# A minibinder on the surface of a DUF5615 domain

The binder covers a patch near the C-terminal end of a bacterial DUF5615 domain-containing protein: a loop bearing a tryptophan, the short helical stretch after it, and the tail of the chain. Two helices of the 68-residue binder lie against this surface.

Target sequence: MKLLLDENLPKGLKQHFPEHEIYTVRDMGWQGKKNGELLMLMMADNFNVLITFDKNLRHQQNFAKYPIAVLVLNAWGNSMPFLEPLLPQMRETLSRSLPTGATVVSLS

Starting binder: QQQEEEEEEEEEEEEEETVERFEERYEEAEREGMSEIQKEQMLQYIRAMQKWFPNQPLFDYYLRKVLQ

Predicted starting complex, target first:
């Protein structure tokens, strides 16, 4: 899969997904792009999944236009110590077929 | 070397912010009372904090508090 790490996530997450093609917003030069604009850029560049800490993406209704899965991380914070416990579930989720739109990953 | 120093400064700021965020969430959970599920989630965060900040004794203290 081709994955994009949203700007609000630490780049240190990249090393935990060696089975995927993974880039940051900074890698792509897409800093500051708003959600709809970001999704359009991802579609044009053949990205499959956006990984983000931005829960507002859960509520957007334009996902039908963009065949992009959005993985929303639900944690106490967006630094690595808060996100590391989610890694097993993130990797398991990304190993499955994901629906277009938001899928929430929480600490179980 | 200069890039290395900037990365170290960013890591120190991230540690300080992460510790503050953890303490805010811990105090909130303690005030509301923790269910068994919430205690398990708290323990997972404490173990992650200990791994990432092994020279920070604060998280040994929080571990003992939750396990009591």
């Amino acid at each position: 899969m081709k994955l994009l790490l949203d700007e609000n996530l630490p780049k240190g997450l990249k090393q935990h997904f060696p089975e995927h093609e993974i880039y940051t917003v900074r890698d792509m030069g897409w800093q500051g792009k708003k959600n709809g604009e970001l999704l359009m850029l991802m579609m044009a560049d053949n990205f499959n999944v956006l990984i983000t800490f931005d829960k507002n993406l859960r509520h957007q209704q334009n996902f039908a236009k963009y065949p992009i899965a959005v993985l929303v991380l639900n944690a106490w914070g967006n630094s690595m110590p808060f996100l590391e416990p989610l890694l097993p579930q993130m990797r398991e989720t990304l190993s499955r077929s994901l629906p277009t739109g938001a899928t929430v990953v929480s600490l179980s | 070397q200069q890039q290395e120093e900037e990365e170290e400064e960013e890591e120190e700021e991230e540690e300080e912010e992460t510790v503050e965020r953890f303490e805010e969430r811990y105090e909130e959970a303690e005030r509301e009372g923790m269910s068994e599920i919430q205690k398990e989630q708290m323990l997972q965060y404490i173990r992650a904090m200990q791994k990432w900040f092994p020279n920070q004794p604060l998280f040994d203290y929080y571990l003992r508090k939750v396990l009591q």

All structures and binding changes here are computed, not measured. Each trial makes one swap in the binder, starting from the best design so far.

## Around the target's Trp76

Q: The binder's Tyr45, on helix 2, hydrogen-bonds to the backbone of target Trp76 and packs against Trp76, Phe82 and Leu107. What does Y45F do to complex formation?

A: It is predicted to be strongly disfavoured, and no reliable bound arrangement emerges. Phenylalanine lacks only the hydroxyl, which suggests that this hydrogen bond anchors the interface.

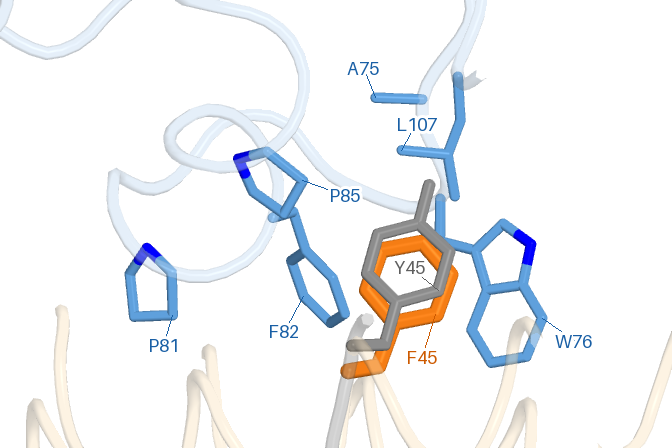
Y45F near target Trp76, Phe82 and Leu107, with the old side chain gray, the new one orange and target residues blue. The close-ups each come from a single predicted structure, whose polar contacts are dashed; the description keeps to bonds found in a majority of the models.

Q: Arg25, on binder helix 1, rests against target Trp76. True or false: R25W would outperform the best design so far.

A: False, it is predicted to bind far worse, with no dependable placement on the target. A rigid double ring may be too bulky here.

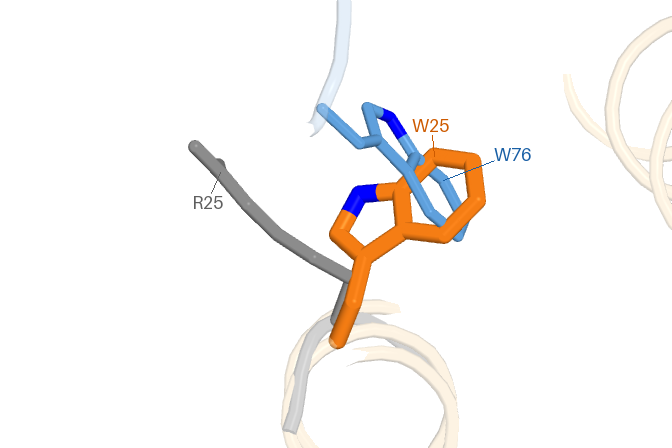
R25W, laid onto the earlier design's pose, beside target Trp76.

Q: How does R25Y, replacing that same arginine against target Trp76, compare in affinity?

A: It falls short in the prediction. Tyrosine still touches Trp76, but binder Phe22 and Met42 lose their packing on the target, despite some gains elsewhere. An aromatic ring here seems to unsettle its neighbours.

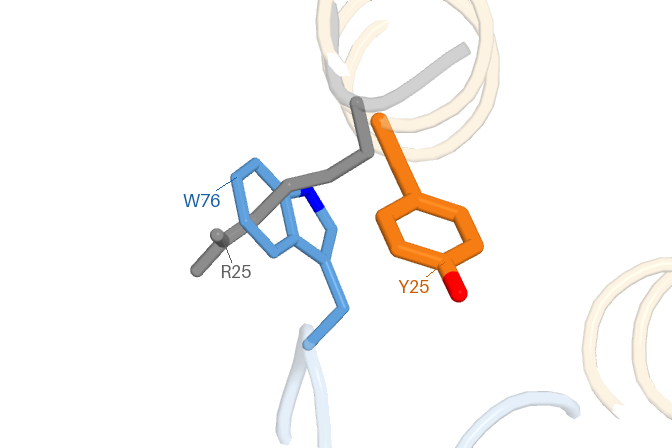
R25Y beside target Trp76.

Q: Back at binder Tyr45, with its bond to target Trp76 and its hydrophobic packing, what does Y45W do to complex formation?

A: It is predicted to be strongly disfavoured. Tryptophan keeps the packing partners and adds target Ala75 and Pro85, but the hydrogen bond is gone. Extra surface apparently cannot replace it.

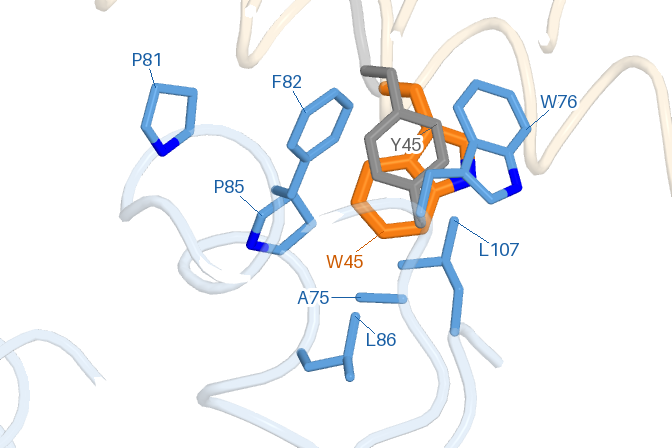
Y45W among target Ala75, Trp76, Phe82, Pro85 and Leu107.

## Along the target's helix and tail

Q: Ala48, on binder helix 2, sits against target Pro85. True or false: A48L would outperform the best design so far.

A: False, its predicted binding is weaker. Leucine still meets Pro85, and helix 1 gains hydrogen bonds, but binder Lys51 stops packing against target Glu84. The larger side chain may disturb a close fit.

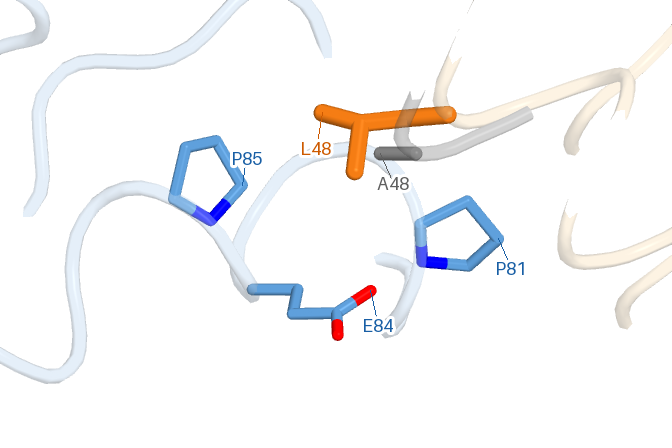
A48L near target Pro81, Glu84 and Pro85.

Q: Gln41, on binder helix 2, packs against target Leu107 and hydrogen-bonds to its backbone. How does Q41H compare?

A: It outperforms the reference in predicted affinity and is carried forward. Histidine keeps the Leu107 packing and bonds instead to the backbone of target Ser108. Binder Gln44 leaves Leu107, while Tyr45 and Ala48 gain contacts with target Pro85 and Pro81, respectively. A polar ring may seat the helix better against the tail.

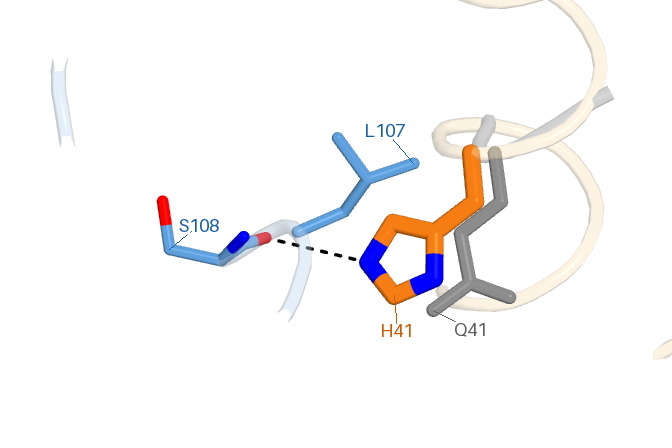
Q41H beside target Leu107 and Ser108.

## The target's aromatic pair

Q: Phe22, on binder helix 1, packs against target Trp76 and Phe82. What does F22E do to complex formation?

A: It is predicted to be strongly disfavoured, leaving no trustworthy model of the complex. Replacing a ring with a charge probably sacrifices packing and makes burial costly.

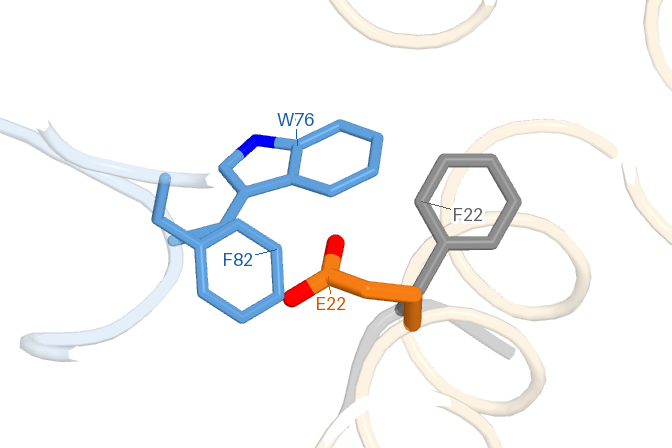
F22E, laid onto the earlier design's pose, near target Trp76 and Phe82.

Q: Met42, on binder helix 2, also leans on target Trp76. True or false: M42A would outperform the best design so far.

A: True, by a large predicted margin, and the swap is kept. Alanine only grazes Trp76, but binder Tyr26 now packs against it and Arg25 bonds to its backbone. Removing the long methionine plausibly lets the tryptophan settle against helix 1.

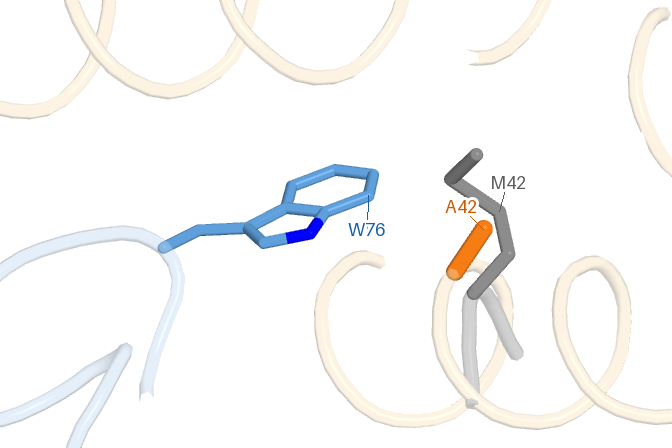
M42A beside target Trp76.

## Helix 1 along the target's loop

Q: The binder's Thr18 hydrogen-bonds to target Ser79 and touches Pro81 and Phe82. How does T18S compare?

A: It matches the reference closely in predicted affinity, so threonine stays. Serine keeps the bond and loses the packing, suggesting that the methyl group adds little.

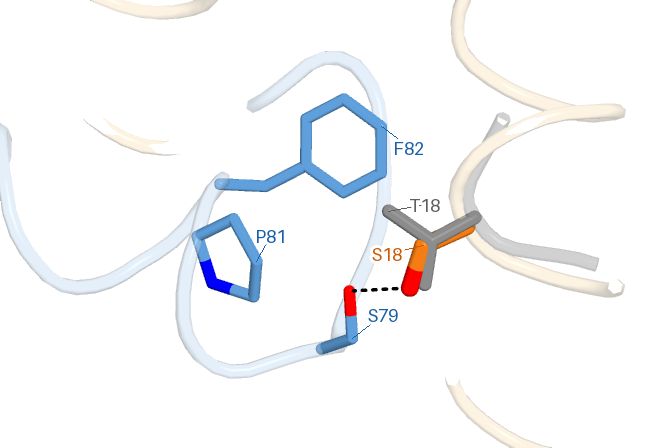
T18S near target Ser79, Pro81 and Phe82.

Q: The binder's Arg21 bonds to the backbone of target Trp76 and packs against Phe82. What does R21T do to complex formation?

A: It is predicted to leave it essentially unaffected, and arginine stays. Threonine retains only the Phe82 contact, so this hydrogen bond appears dispensable.

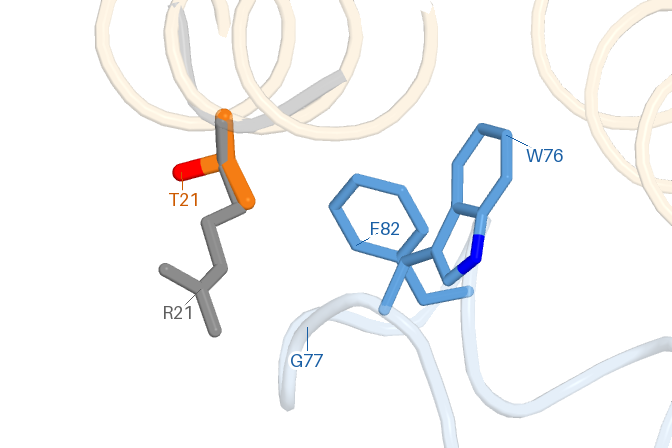
R21T near target Trp76, Gly77 and Phe82.

Q: The binder's Glu14 touched target Ser79 at the start but now has no steady contact. True or false: E14L would outperform the best design so far.

A: False, the two are predicted to tie, and the swap is dropped. Leucine merely brushes Ser79, probably too far out to bury much surface.

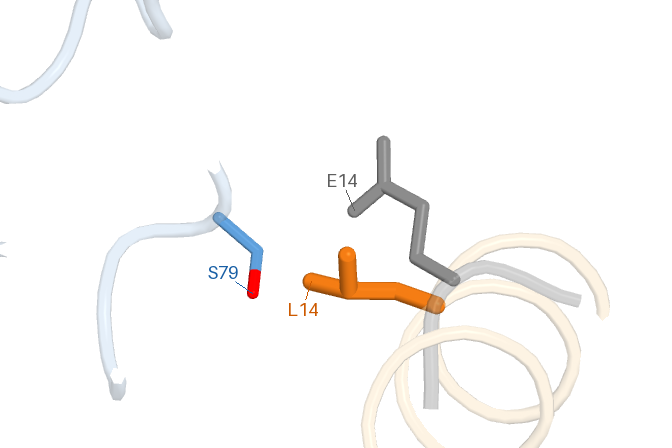
E14L near target Ser79.

## Across the face of both binder helices

Q: Binder Tyr45 still bonds to target Trp76 and packs against Trp76, Phe82 and Leu107. How does Y45P compare?

A: It falls far short in predicted affinity. Proline touches only Trp76, binder His41 loses the target's tail, and Arg25 loses its hydrogen bond. Like the other replacements, proline lacks the hydroxyl, and it may also distort helix 2.

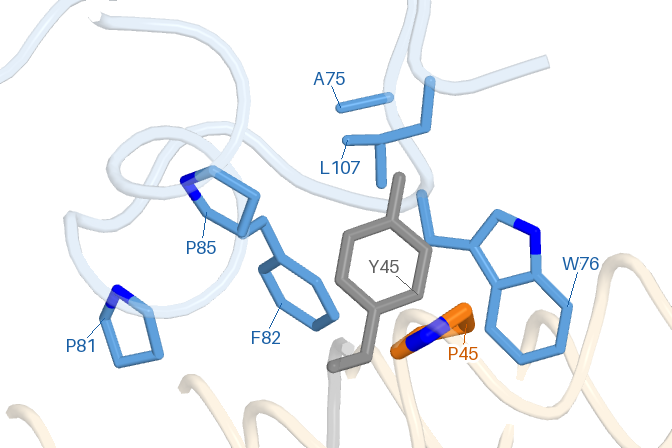
Y45P near target Trp76, Phe82 and Leu107.

Q: Lys51, on binder helix 2, forms a salt bridge with target Glu84. What does K51R do to complex formation?

A: Little change is predicted, and lysine stays. Arginine makes the same bridge, so either positive side chain seems to serve.

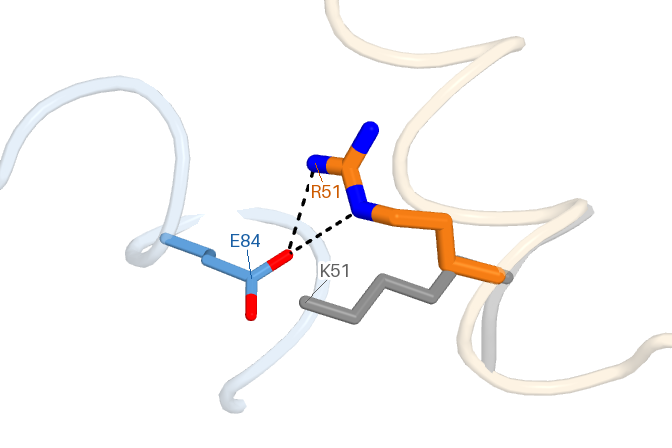
K51R beside target Glu84.

Q: Return to binder Arg21, bonded to target Trp76 and packed against Phe82. True or false: R21Q would outperform the best design so far.

A: False, it is predicted to underperform. Glutamine keeps Phe82, touches target Gly77 and bonds to Asn78 instead of Trp76. Threonine gave up the Trp76 bond without penalty, so that loss alone does not explain the drop.

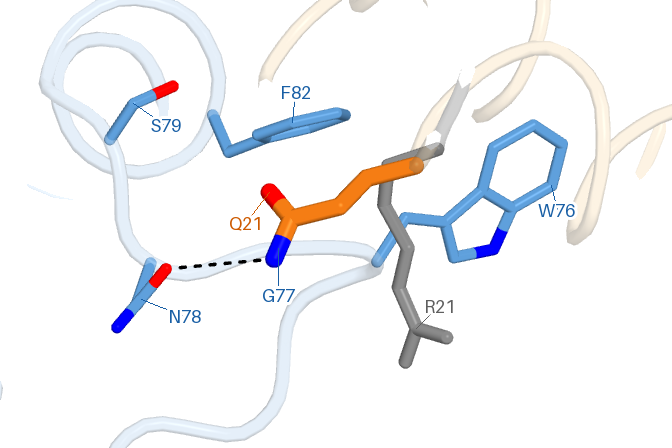
R21Q near target Trp76, Gly77, Asn78 and Phe82.

Q: Trp52, on binder helix 2, packs against target Met80 and Pro81 and hydrogen-bonds to Glu84. How does W52H compare?

A: Its predicted affinity is about the same, and tryptophan stays. Histidine preserves all these contacts, so a smaller ring with a hydrogen-bond donor appears sufficient.

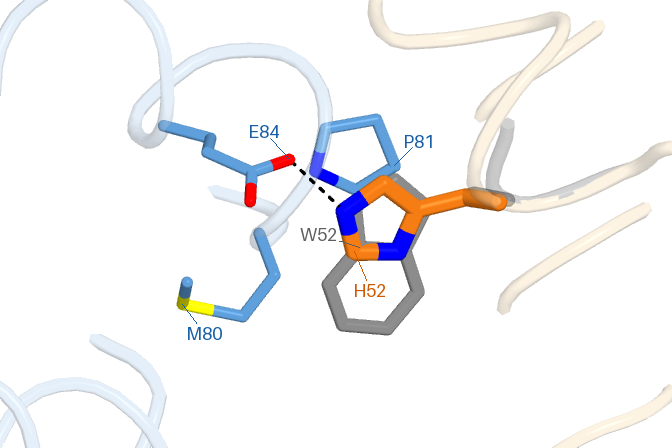
W52H near target Met80, Pro81 and Glu84.

## The rim around target Trp76

Q: The binder's Arg25 now both packs against target Trp76 and bonds to its backbone. What does R25E do to complex formation?

A: It is predicted to be largely unaffected, and arginine stays. Glutamate loses the bond but keeps the packing. Flexibility may matter more than charge here, although the aromatic swaps were made in an earlier design.

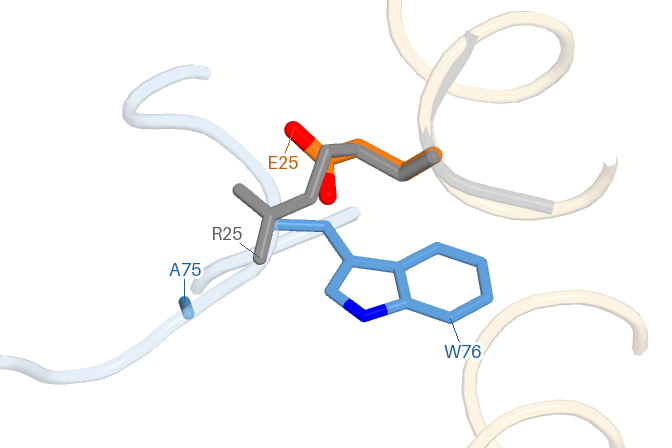
R25E near target Ala75 and Trp76.

Q: The binder's Ala42 scarcely reaches target Trp76. True or false: A42V would outperform the best design so far.

A: False, a tie is predicted, and alanine stays. Valine and binder Ala29 now pack against Trp76, while Arg25 loses its hydrogen bond. There seems to be room for a short branched side chain.

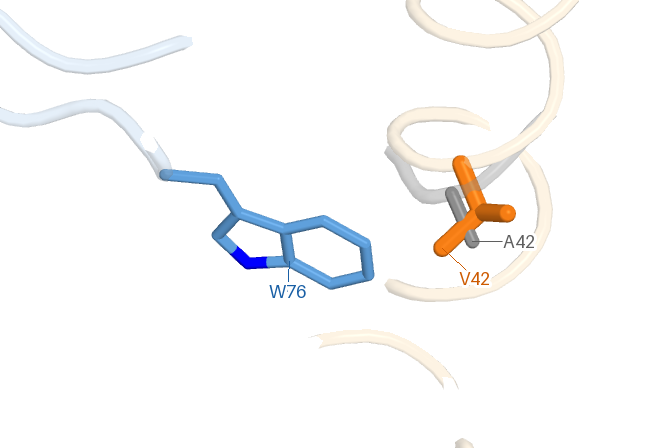
A42V beside target Trp76.

Q: How does R21I compare, replacing the binder arginine that bonds to target Trp76 and rests on Phe82?

A: It matches the reference closely in the prediction and is not kept. Like threonine, isoleucine holds on to Phe82 without the hydrogen bond, again suggesting that the bond is optional.

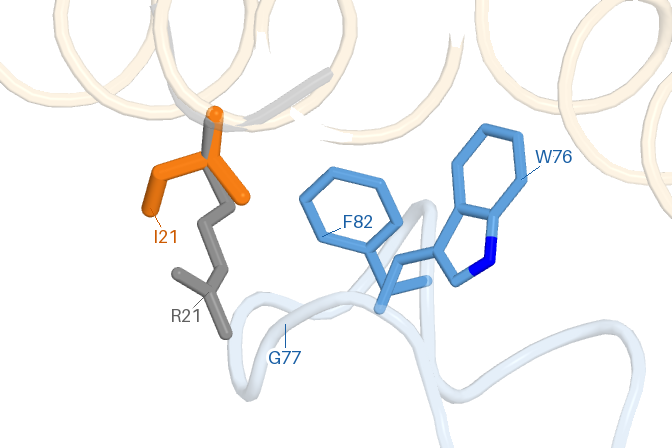
R21I near target Trp76, Gly77 and Phe82.

## What this target wants

The best design overall is Q41H/M42A, predicted to bind far better than the start, with a confidently modelled interface.

Final binder: QQQEEEEEEEEEEEEEETVERFEERYEEAEREGMSEIQKEHALQYIRAMQKWFPNQPLFDYYLRKVLQ

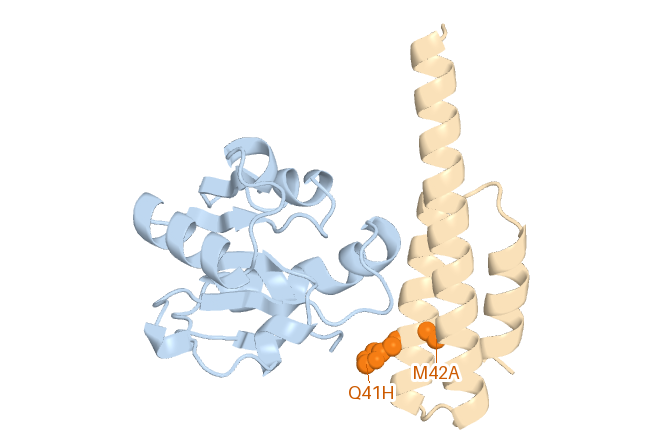
The final complex, with the target pale blue, the binder pale orange and the Q41H/M42A side chains as orange spheres.

The predictions favour a binder built around the target's Trp76 and Phe82. Binder position 45 needs tyrosine, apparently for its hydroxyl bond to the Trp76 backbone, and Phe22 supplies packing against both rings. Position 42 does best with a small side chain, alanine or valine, and histidine at 41 suits the target's Leu107 and Ser108.

Along the target's helix, alanine is preferred to leucine at binder position 48, while Met49 and Phe53, never varied, cover target Pro81. Facing target Glu84, either lysine or arginine serves at 51, and tryptophan or histidine at 52. On binder helix 1, position 18 accepts threonine or serine, 21 accepts arginine, threonine or isoleucine, and 25 accepts arginine or glutamate.

The predictions argue against replacing Tyr45, and against glutamate at 22, aromatic rings at 25, glutamine at 21 and added bulk such as methionine at 42 or leucine at 48.